# A minibinder against a DUF2911 protein

The target was a DUF2911 domain-containing protein from Chitinophagaceae, and the sequence used may be just one domain of it.

Target sequence: MRYLLVFALACGFFTAGAQTPSKVRRVDAYLAIRLPGTIPVDDLGGPMKKRRVDSLWTIVAETRTPKMTWGFAWRGGRTYTVAATRVTDLKVGRAKEGGAEIYRRPAAGNYLWQLELIPYEGHKKAPARVAPGAILIQGKAGTTPFYRTLRTFTELDVAPSV

Its site centred on the strand from T144 to T149, with Q138 and K140 on strand nearby. Loops contributed K124, P127, A128, R129, A131, T143 and R151. The binder had 68 residues and three helices, and met this surface with its N-terminal loop, helix 1 and helix 3.

Starting design: DKDGFEVTEETNEDVLAALEAGASTDAQLEAAGRRIAAKHGQNAEEATKFLRYVLDELLESRQKERQQ

Here is the predicted structure of the unmutated complex.
């Protein structure tokens, strides 16, 4: 009986109130959907190519360190590599509901990254479950692995083609 | 209900905390996996697999750093 109390105290003491904050502060997804009705489609015309409806993802990460290695992502049963561009601030686009412009800027001392998911030709299995509609992102902060699942996104307004 | 292990910010932090506390043997990883899975309503076997995967990745990264 008394040993259990000693174990609990020892375990709690080891990690009490001193956990290092995650090096990846937040990761956010923004989605723009192009619909056929918003794109002039070969009524007549000029040399227009066939268009497909596309979902355009913009993923923005804020980190507390510049020492990031961006690895892979998984969505819809597909594997992607993560291409990252470090930016000082980013104009993401207009929110669909209110039409407000969305700007991202890192907190002082933090770093901002624009992430792009590029289809991966090889086979790399997701190391964890990826729910339908979710995106799993993998990388390293320094030598420490990190993983994030994005389940929600902010829908963006699609700019007119003109 | 728990066909796998989904990584949230909280589960990722719990996984890293267990590895930082020294979980490394099969028995230790299984115990940590059960604890984390129970806390988050997830599959214990899959949580353990993820812990092992992350541990291997962490050790590989540290080994490469020493060789540089």
């Amino acid at each position: 009986m008394r040993y259990l109390l000693v174990f609990a105290l020892a375990c709690g003491f080891f990690t009490a109130g001193a956990q290092t904050p995650s090096k990846v502060r937040r990761v956010d997804a923004y989605l723009a959907i192009r619909l056929p009705g918003t794109i002039p489609v070969d009524d007549l015309g000029g040399p227009m190519k066939k268009r497909r409806v596309d979902s355009l993802w913009t993923i923005v990460a804020e980190t507390r360190t510049p020492k990031m290695t961006w690895g892979f992502a998984w969505r819809g049963g597909r594997t992607y590599t993560v291409a990252a561009t470090r930016v000082t601030d980013l104009k993401v686009g207009r929110a669909k509901e209110g039409g407000a412009e969305i700007y991202r800027r890192p907190a002082a001392g933090n770093y901002l990254w624009q992430l792009e998911l590029i289809p991966y030709e090889g086979h790399k299995k997701a190391p964890a479950r990826v729910a339908p509609g979710a995106i799993l992102i993998q990388g390293k902060a320094g030598t420490t692995p990190f993983y994030r699942t994005l389940r929600t996104f902010t829908e963006l307004d699609v700019a007119p083609s003109v | 209900d728990k066909d796998g292990f989904e990584v949230t910010e909280e589960t990722n932090e719990d996984v890293l905390a267990a590895l930082e506390a020294g979980a490394s043997t099969d028995a230790q990883l299984e115990a940590a996996g059960r604890r984390i899975a129970a806390k988050h309503g997830q599959n214990a076997e899959e949580a353990t697999k993820f812990l092992r995967y992350v541990l291997d990745e962490l050790l590989e990264s540290r080994q490469k750093e020493r060789q540089q």

Every structure and outcome here was a computer's prediction, and none was a laboratory measurement. Each round applied substitutions to the incumbent, the best design up to that point, and compared the two.

## Side chains along the target's strand

Round 1 made E6→Q/F50→S. In the binder's N-terminal loop, E6 had formed a salt bridge with target R151 and rested on T149, while F50 in helix 3 lay against target P127, A128 and Y147. Predicted affinity fell far below the incumbent's, and the variant could not be placed with confidence. Losing either the charge or the ring could have been responsible.

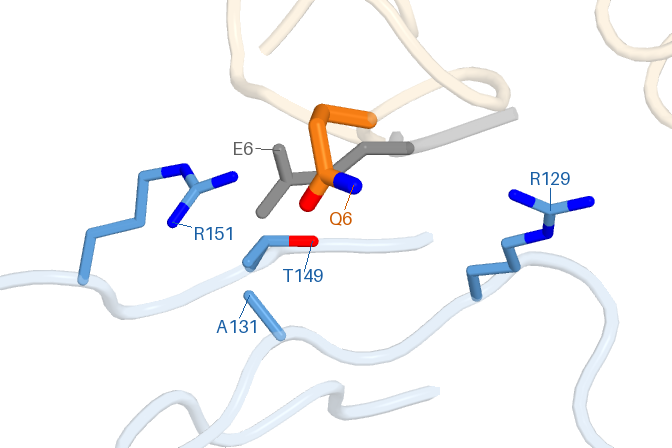
E6→Q beside target R129, A131, T149 and R151, with the old side chain gray, the new one orange and target residues blue. Each close-up shows one of several predicted models, with close polar atoms joined by dashes; the description keeps to bonds found in a majority of the models.

Round 2 made E9→R in helix 1, where the glutamate had leaned on target R148. The prediction marked this as probably a worse binder. The arginine still touched R148, but brought its positive charge close to both that residue and target R64, so repulsion was a likely cause. Binder N12 and E57 also lost hydrogen bonds to the target.

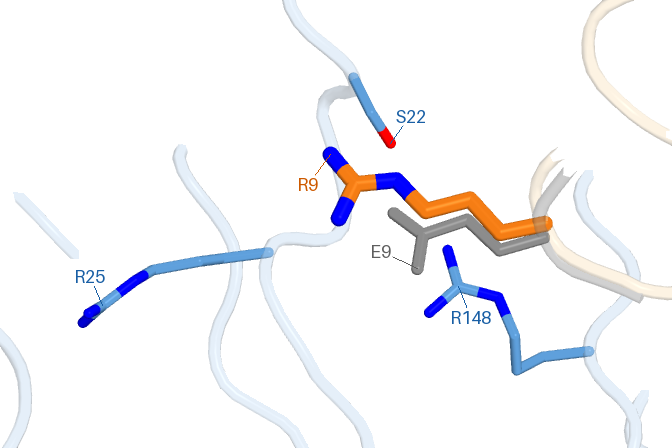
E9→R with target S22, R25 and R148.

Round 3 made E57→L in helix 3. The glutamate had hydrogen-bonded to target Q138 and Y147 and packed against P145. With leucine, the modelled interaction was strongly disfavoured, and no reliable pose emerged. Leucine has no side-chain oxygens, which suggested that nonpolar contact could not replace hydrogen bonding here.

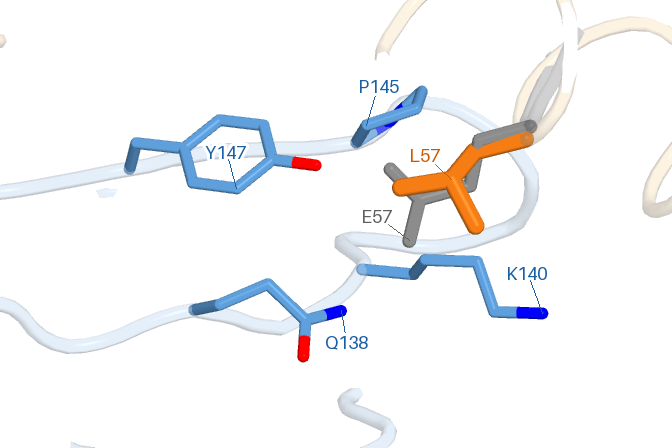
E57→L with target Q138, K140, P145 and Y147.

## The N-terminus and helices 2 and 3

Round 4 made K2→E, at a loop position without lasting target contact. This sequence was predicted to bind more tightly and became the incumbent. E2 stayed off the target too, and binder E57 lost its hydrogen bond to target Q138, so the contacts did not explain the gain. A more negative binder may have suited a site rich in arginine and lysine.

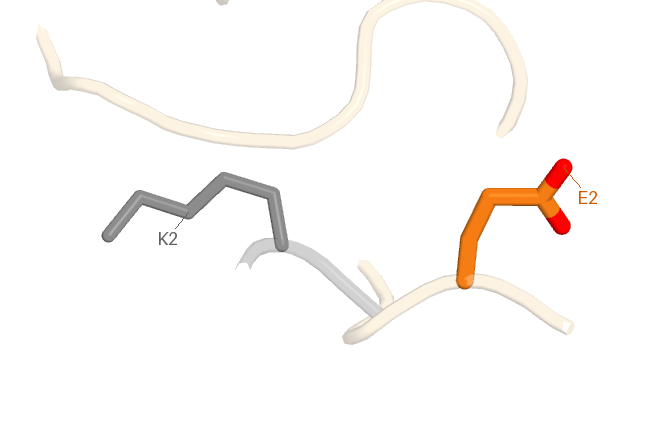
K2→E, with the old binder laid onto the new pose and no target residue near enough to draw.

Round 5 made R35→D/Y53→M. R35 in helix 2 had no regular contact with the target, whereas Y53 in helix 3 sat on target P127. Computed affinity dropped sharply. D35 made no steady contact, M53 touched target P127 and Y147, and binder R62 reached target T143. However, binder F50 left P127, and E6 and V7 each lost a contact with target T149. Removing the ring may have unsettled this region, but the two substitutions were not separated.

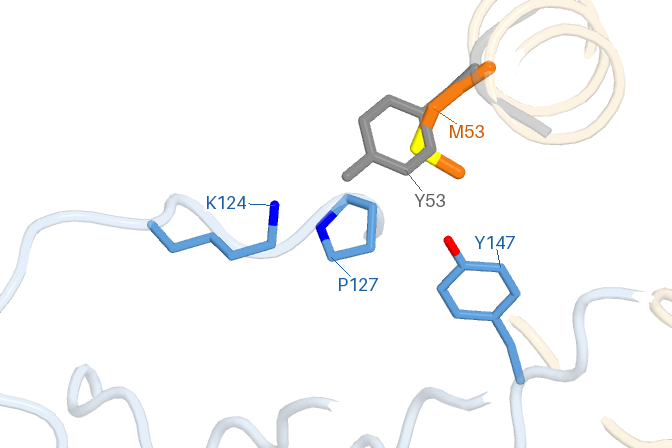
Y53→M with target K124, P127 and Y147.

Round 6 made F50→Y, at the ring that lay against target P127, A128 and Y147. The result was predicted to be probably a far worse binder, with no trustworthy pose. Tyrosine adds only a hydroxyl, so this largely nonpolar spot seemed to lack either the room or a partner for it.

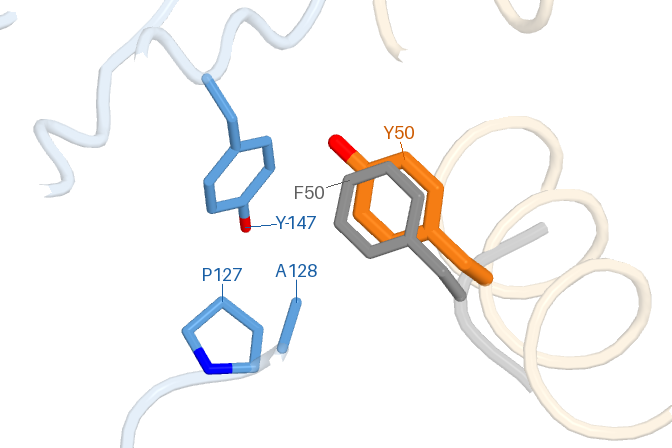
F50→Y with target P127, A128 and Y147.

Round 7 made E46→K in helix 3, where the glutamate had no stable target contact. The predicted interaction was essentially unaffected, and the incumbent stayed. K46 also lay clear of the target, and a new contact between binder A17 and target Q19 brought no evident benefit. Overall charge alone was therefore a poor guide.

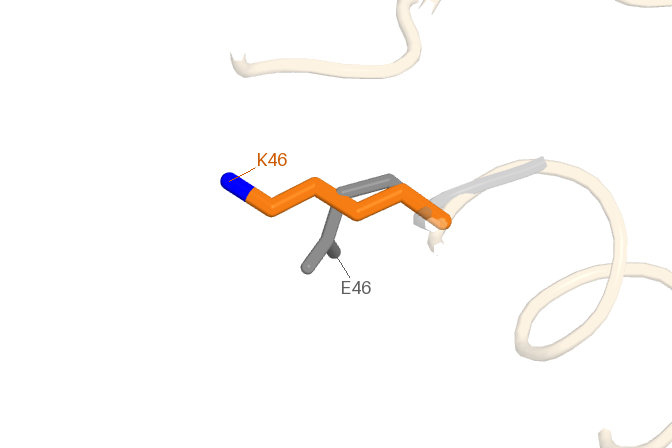
E46→K, with no target residue close enough to show.

## The loop before helix 1

Round 8 made E6→K. In the incumbent, E6 formed salt bridges with target R129 and R151 and packed against T149 and R151. The lysine sequence was expected to bind far more loosely, and its placement was uncertain. A positive group between these arginines would probably turn attraction into repulsion. As in round 1, a variant lacking the acid here had fared badly.

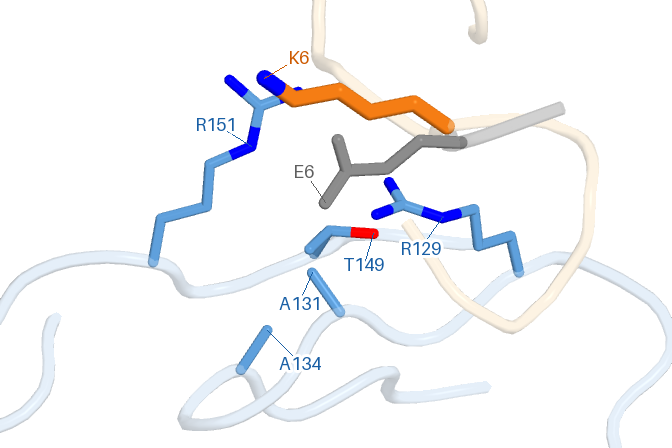
E6→K, laid onto the earlier design's pose, with target R129, A131, A134, T149 and R151.

Round 9 made T8→D, replacing a threonine that had no persistent target contact. Predicted affinity improved, and the substitution was carried forward alongside K2→E. D8 only grazed target Y147 and T149. Binder E6 shifted its packing from target T149 to R129, and binder E13 gained a hydrogen bond to target S22. An aspartate just before a helix can stabilize its first turn, and the charge may have suited the nearby arginines, though neither explanation was established.

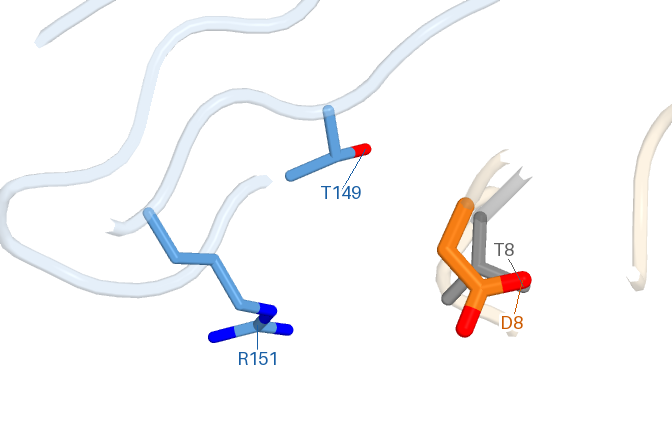
T8→D with target T149 and R151.

## The face of helix 3

Round 10 made S61→V. The serine had hydrogen-bonded to target K140 and rested against T143. The modelling indicated probably a worse binder. Valine touched both residues but could not form the hydrogen bond, a plausible reason for the decline. Binder E13 also lost hold of target S22, and E57 stopped packing on target Y147.

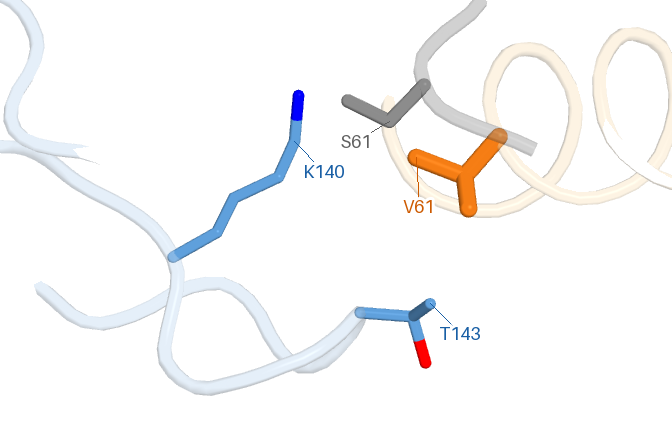
S61→V with target K140 and T143.

Round 11 applied F50→Y to the current incumbent, whose phenylalanine still met target P127, A128 and Y147. The computed interaction was heavily disfavoured, again without a dependable pose. The aspartate acquired at position 8 had apparently done nothing to accommodate the hydroxyl.

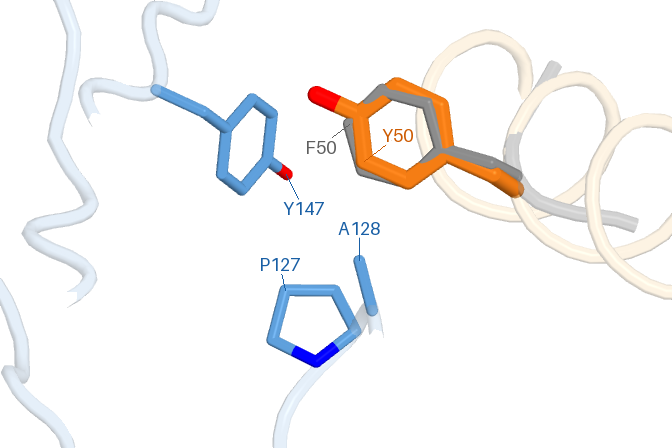
F50→Y with target P127, A128 and Y147.

Round 12 made E57→R/R62→Q. E57 had packed against target P145 and Y147 and hydrogen-bonded to the latter, while R62 only brushed target T143. This sequence was predicted to bind much more weakly, and no clear binding arrangement was found. Round 3 made E57→R the likelier cause, since arginine, like leucine, cannot accept a hydrogen bond as glutamate does. R62→Q was not tested alone.

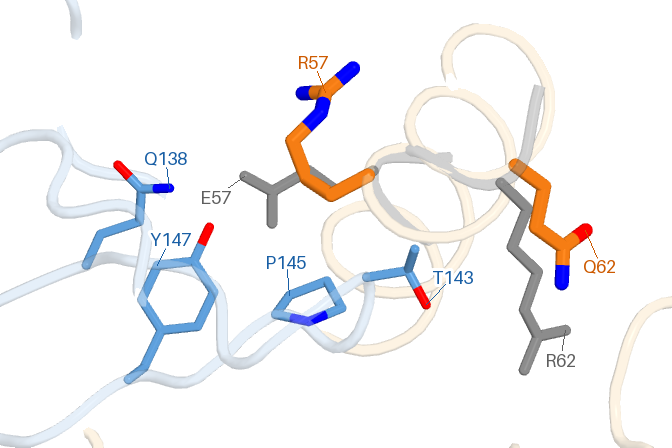
E57→R/R62→Q, laid onto the earlier design's pose, with target Q138, T143, P145 and Y147.

## Around target Y147 and the start of helix 3

Round 13 made V7→Y/E9→D. V7 had packed on target Y147 and hydrogen-bonded to T149 through its backbone, and E9 had lain against target R148. Predicted affinity diminished greatly, and the model could not settle on a pose. The bulky tyrosine might have displaced the loop, or the shorter acid might have reached R148 poorly.

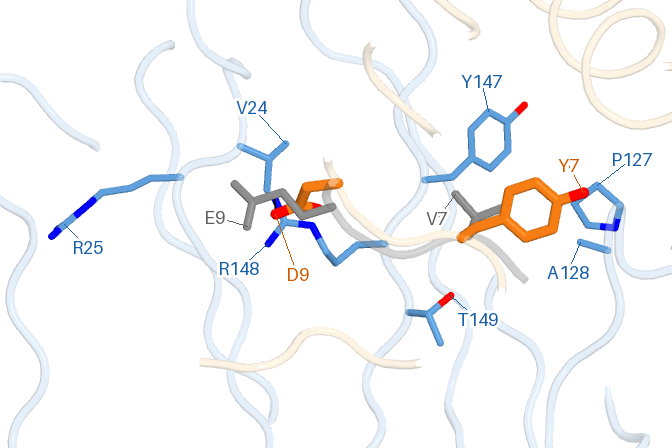
V7→Y/E9→D with target P127, A128, Y147, R148 and T149 among the residues drawn.

Round 14 made N12→F/Q28→E. N12 in helix 1 had touched target F146 and Y147 and hydrogen-bonded to the Y147 backbone, while Q28 in helix 2 had no steady contact. The pair was predicted to give probably a better binder, and both substitutions entered the incumbent. F12 spread across target P145, F146 and Y147, and E28 remained off the target. Binder V7 no longer packed on Y147, and E13 lost target S22. Broader nonpolar contact may have outweighed the lost hydrogen bonds, but neither substitution was isolated.

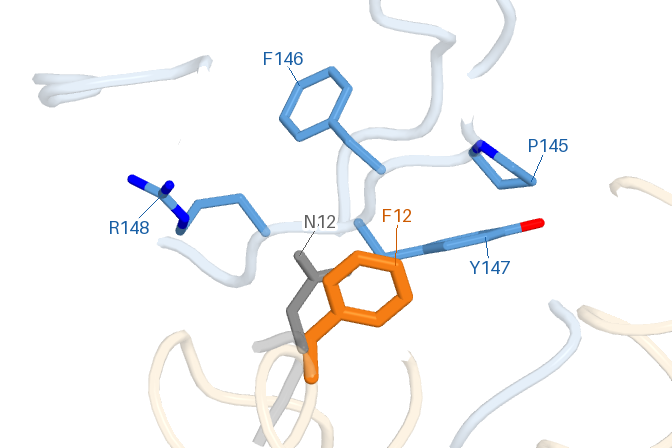
N12→F with target P145, F146, Y147 and R148.

Round 15 tried E46→K on the new incumbent, where E46 still had no lasting target contact. The modelled interaction was about the same, so the substitution was not kept. The lysine again made no steady contact, suggesting that either charge was tolerated here.

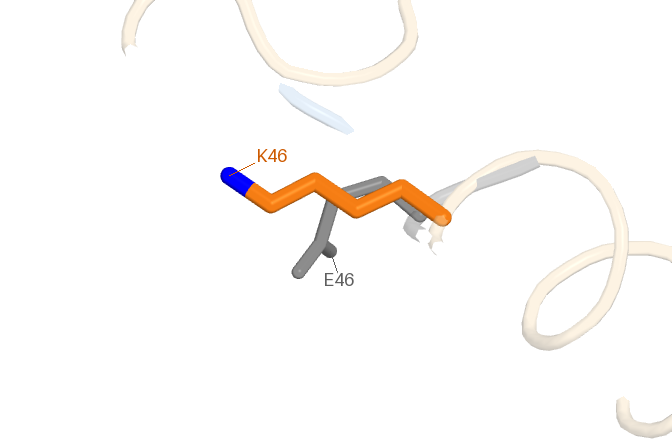
E46→K, with no target residue within drawing range.

Round 16 made V7→Y alone. By then the valine's contact was a backbone hydrogen bond to target T149. The sequence was computed to bind far more loosely and had no convincing pose. Tyrosine has the same backbone atoms, so its bulk probably kept the loop from lying against the strand. This substitution could have accounted for round 13, leaving the effect of E9→D unknown.

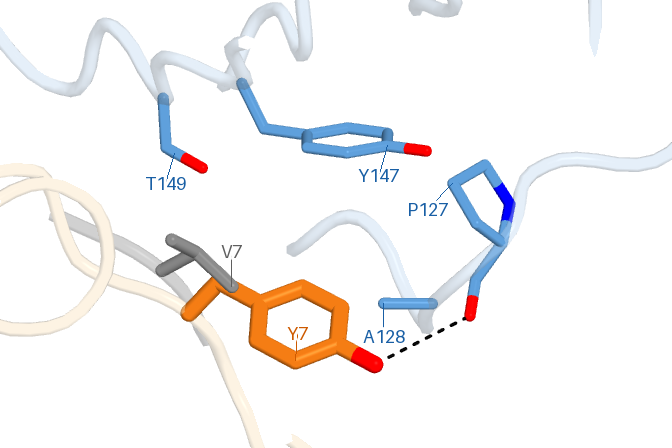
V7→Y with target P127, A128, Y147 and T149.

## Helices 1 and 2 and their connecting loop

Round 17 made T25→S in the loop before helix 2, which had no steady target contact at this position. Predicted affinity was retained, and the incumbent stood. Serine made no contact either, and it preserved the hydroxyl, so little had changed chemically.

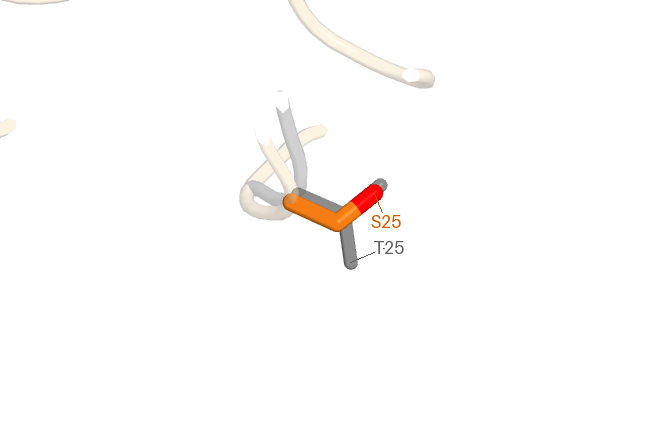
T25→S, with no target residue near enough to appear.

Round 18 made E13→D in helix 1. The glutamate had been without a regular target contact since round 14. The prediction rated this as probably a neutral change, and it was not adopted. D13 kept the charge and also stayed off the target, so its shorter reach apparently cost nothing.

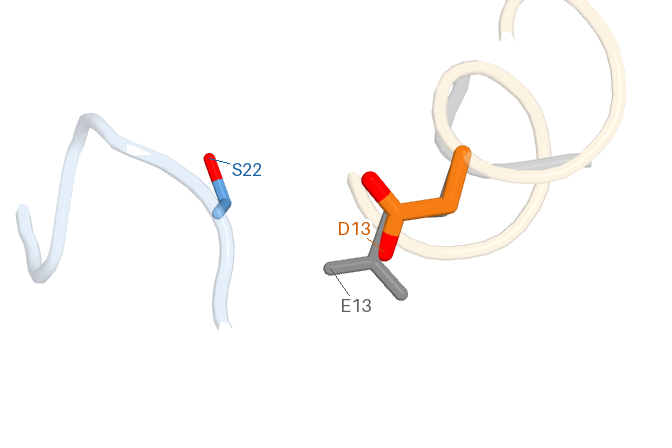
E13→D with target S22.

Round 19 made R35→A in helix 2, where the arginine had no stable target contact. The interaction was expected to be unaffected, and the incumbent remained. Alanine likewise made no contact. The arginine thus seemed dispensable, which pointed toward Y53→M as the problem in round 5, although aspartate at position 35 might have disturbed the helix where alanine did not.

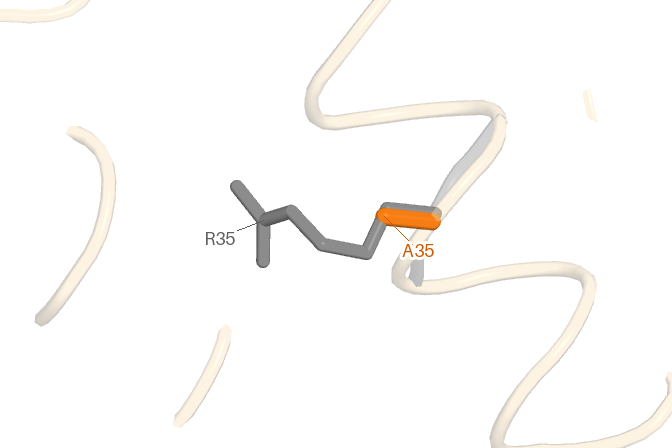
R35→A, with no target residue close enough to draw.

## What the target wants from a binder

The best design came from round 14 and carried K2→E/T8→D/N12→F/Q28→E. It had a confidently modelled interface and was predicted to be far better than the start.

Final design: DEDGFEVDEETFEDVLAALEAGASTDAELEAAGRRIAAKHGQNAEEATKFLRYVLDELLESRQKERQQ

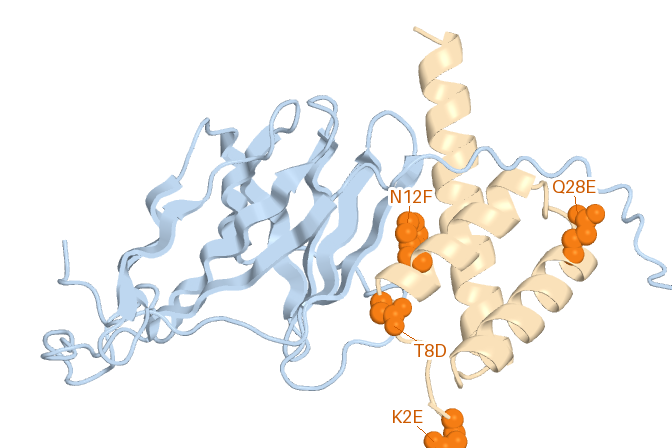
The whole final complex, with the target pale blue, the binder pale orange and side chains that differ from the start as orange spheres.

The predictions favoured a nonpolar centre around target P127, A128 and P145 to Y147. Binder F50 was central, and even tyrosine was a very poor replacement. F12 covered the strand, though its apparent benefit was never separated from Q28→E. Y53 packed on target P127, hydrogen-bonded to K124 and seemed worth keeping. Binder L16, V54 and L58 added packing on target T144, P145 and Y147, but were never varied.

Around that centre, the predictions favoured matched polar groups: binder E6 between target R129 and R151, E9 paired with target R148, E57 hydrogen-bonded to target Y147, and S61 to target K140. The N-terminal loop attached through the backbones of F5 and V7, and did better with acids at positions 2 and 8 and compact valine at position 7.

The modelled outcomes argued against positive charge at binder positions 6 and 9, a bulky ring at 7, a hydroxyl at 50, and nonpolar side chains at 57 and 61. Positions 13, 25, 35 and 46 lay off the final interface and tolerated the single substitutions tried, with no predicted gain.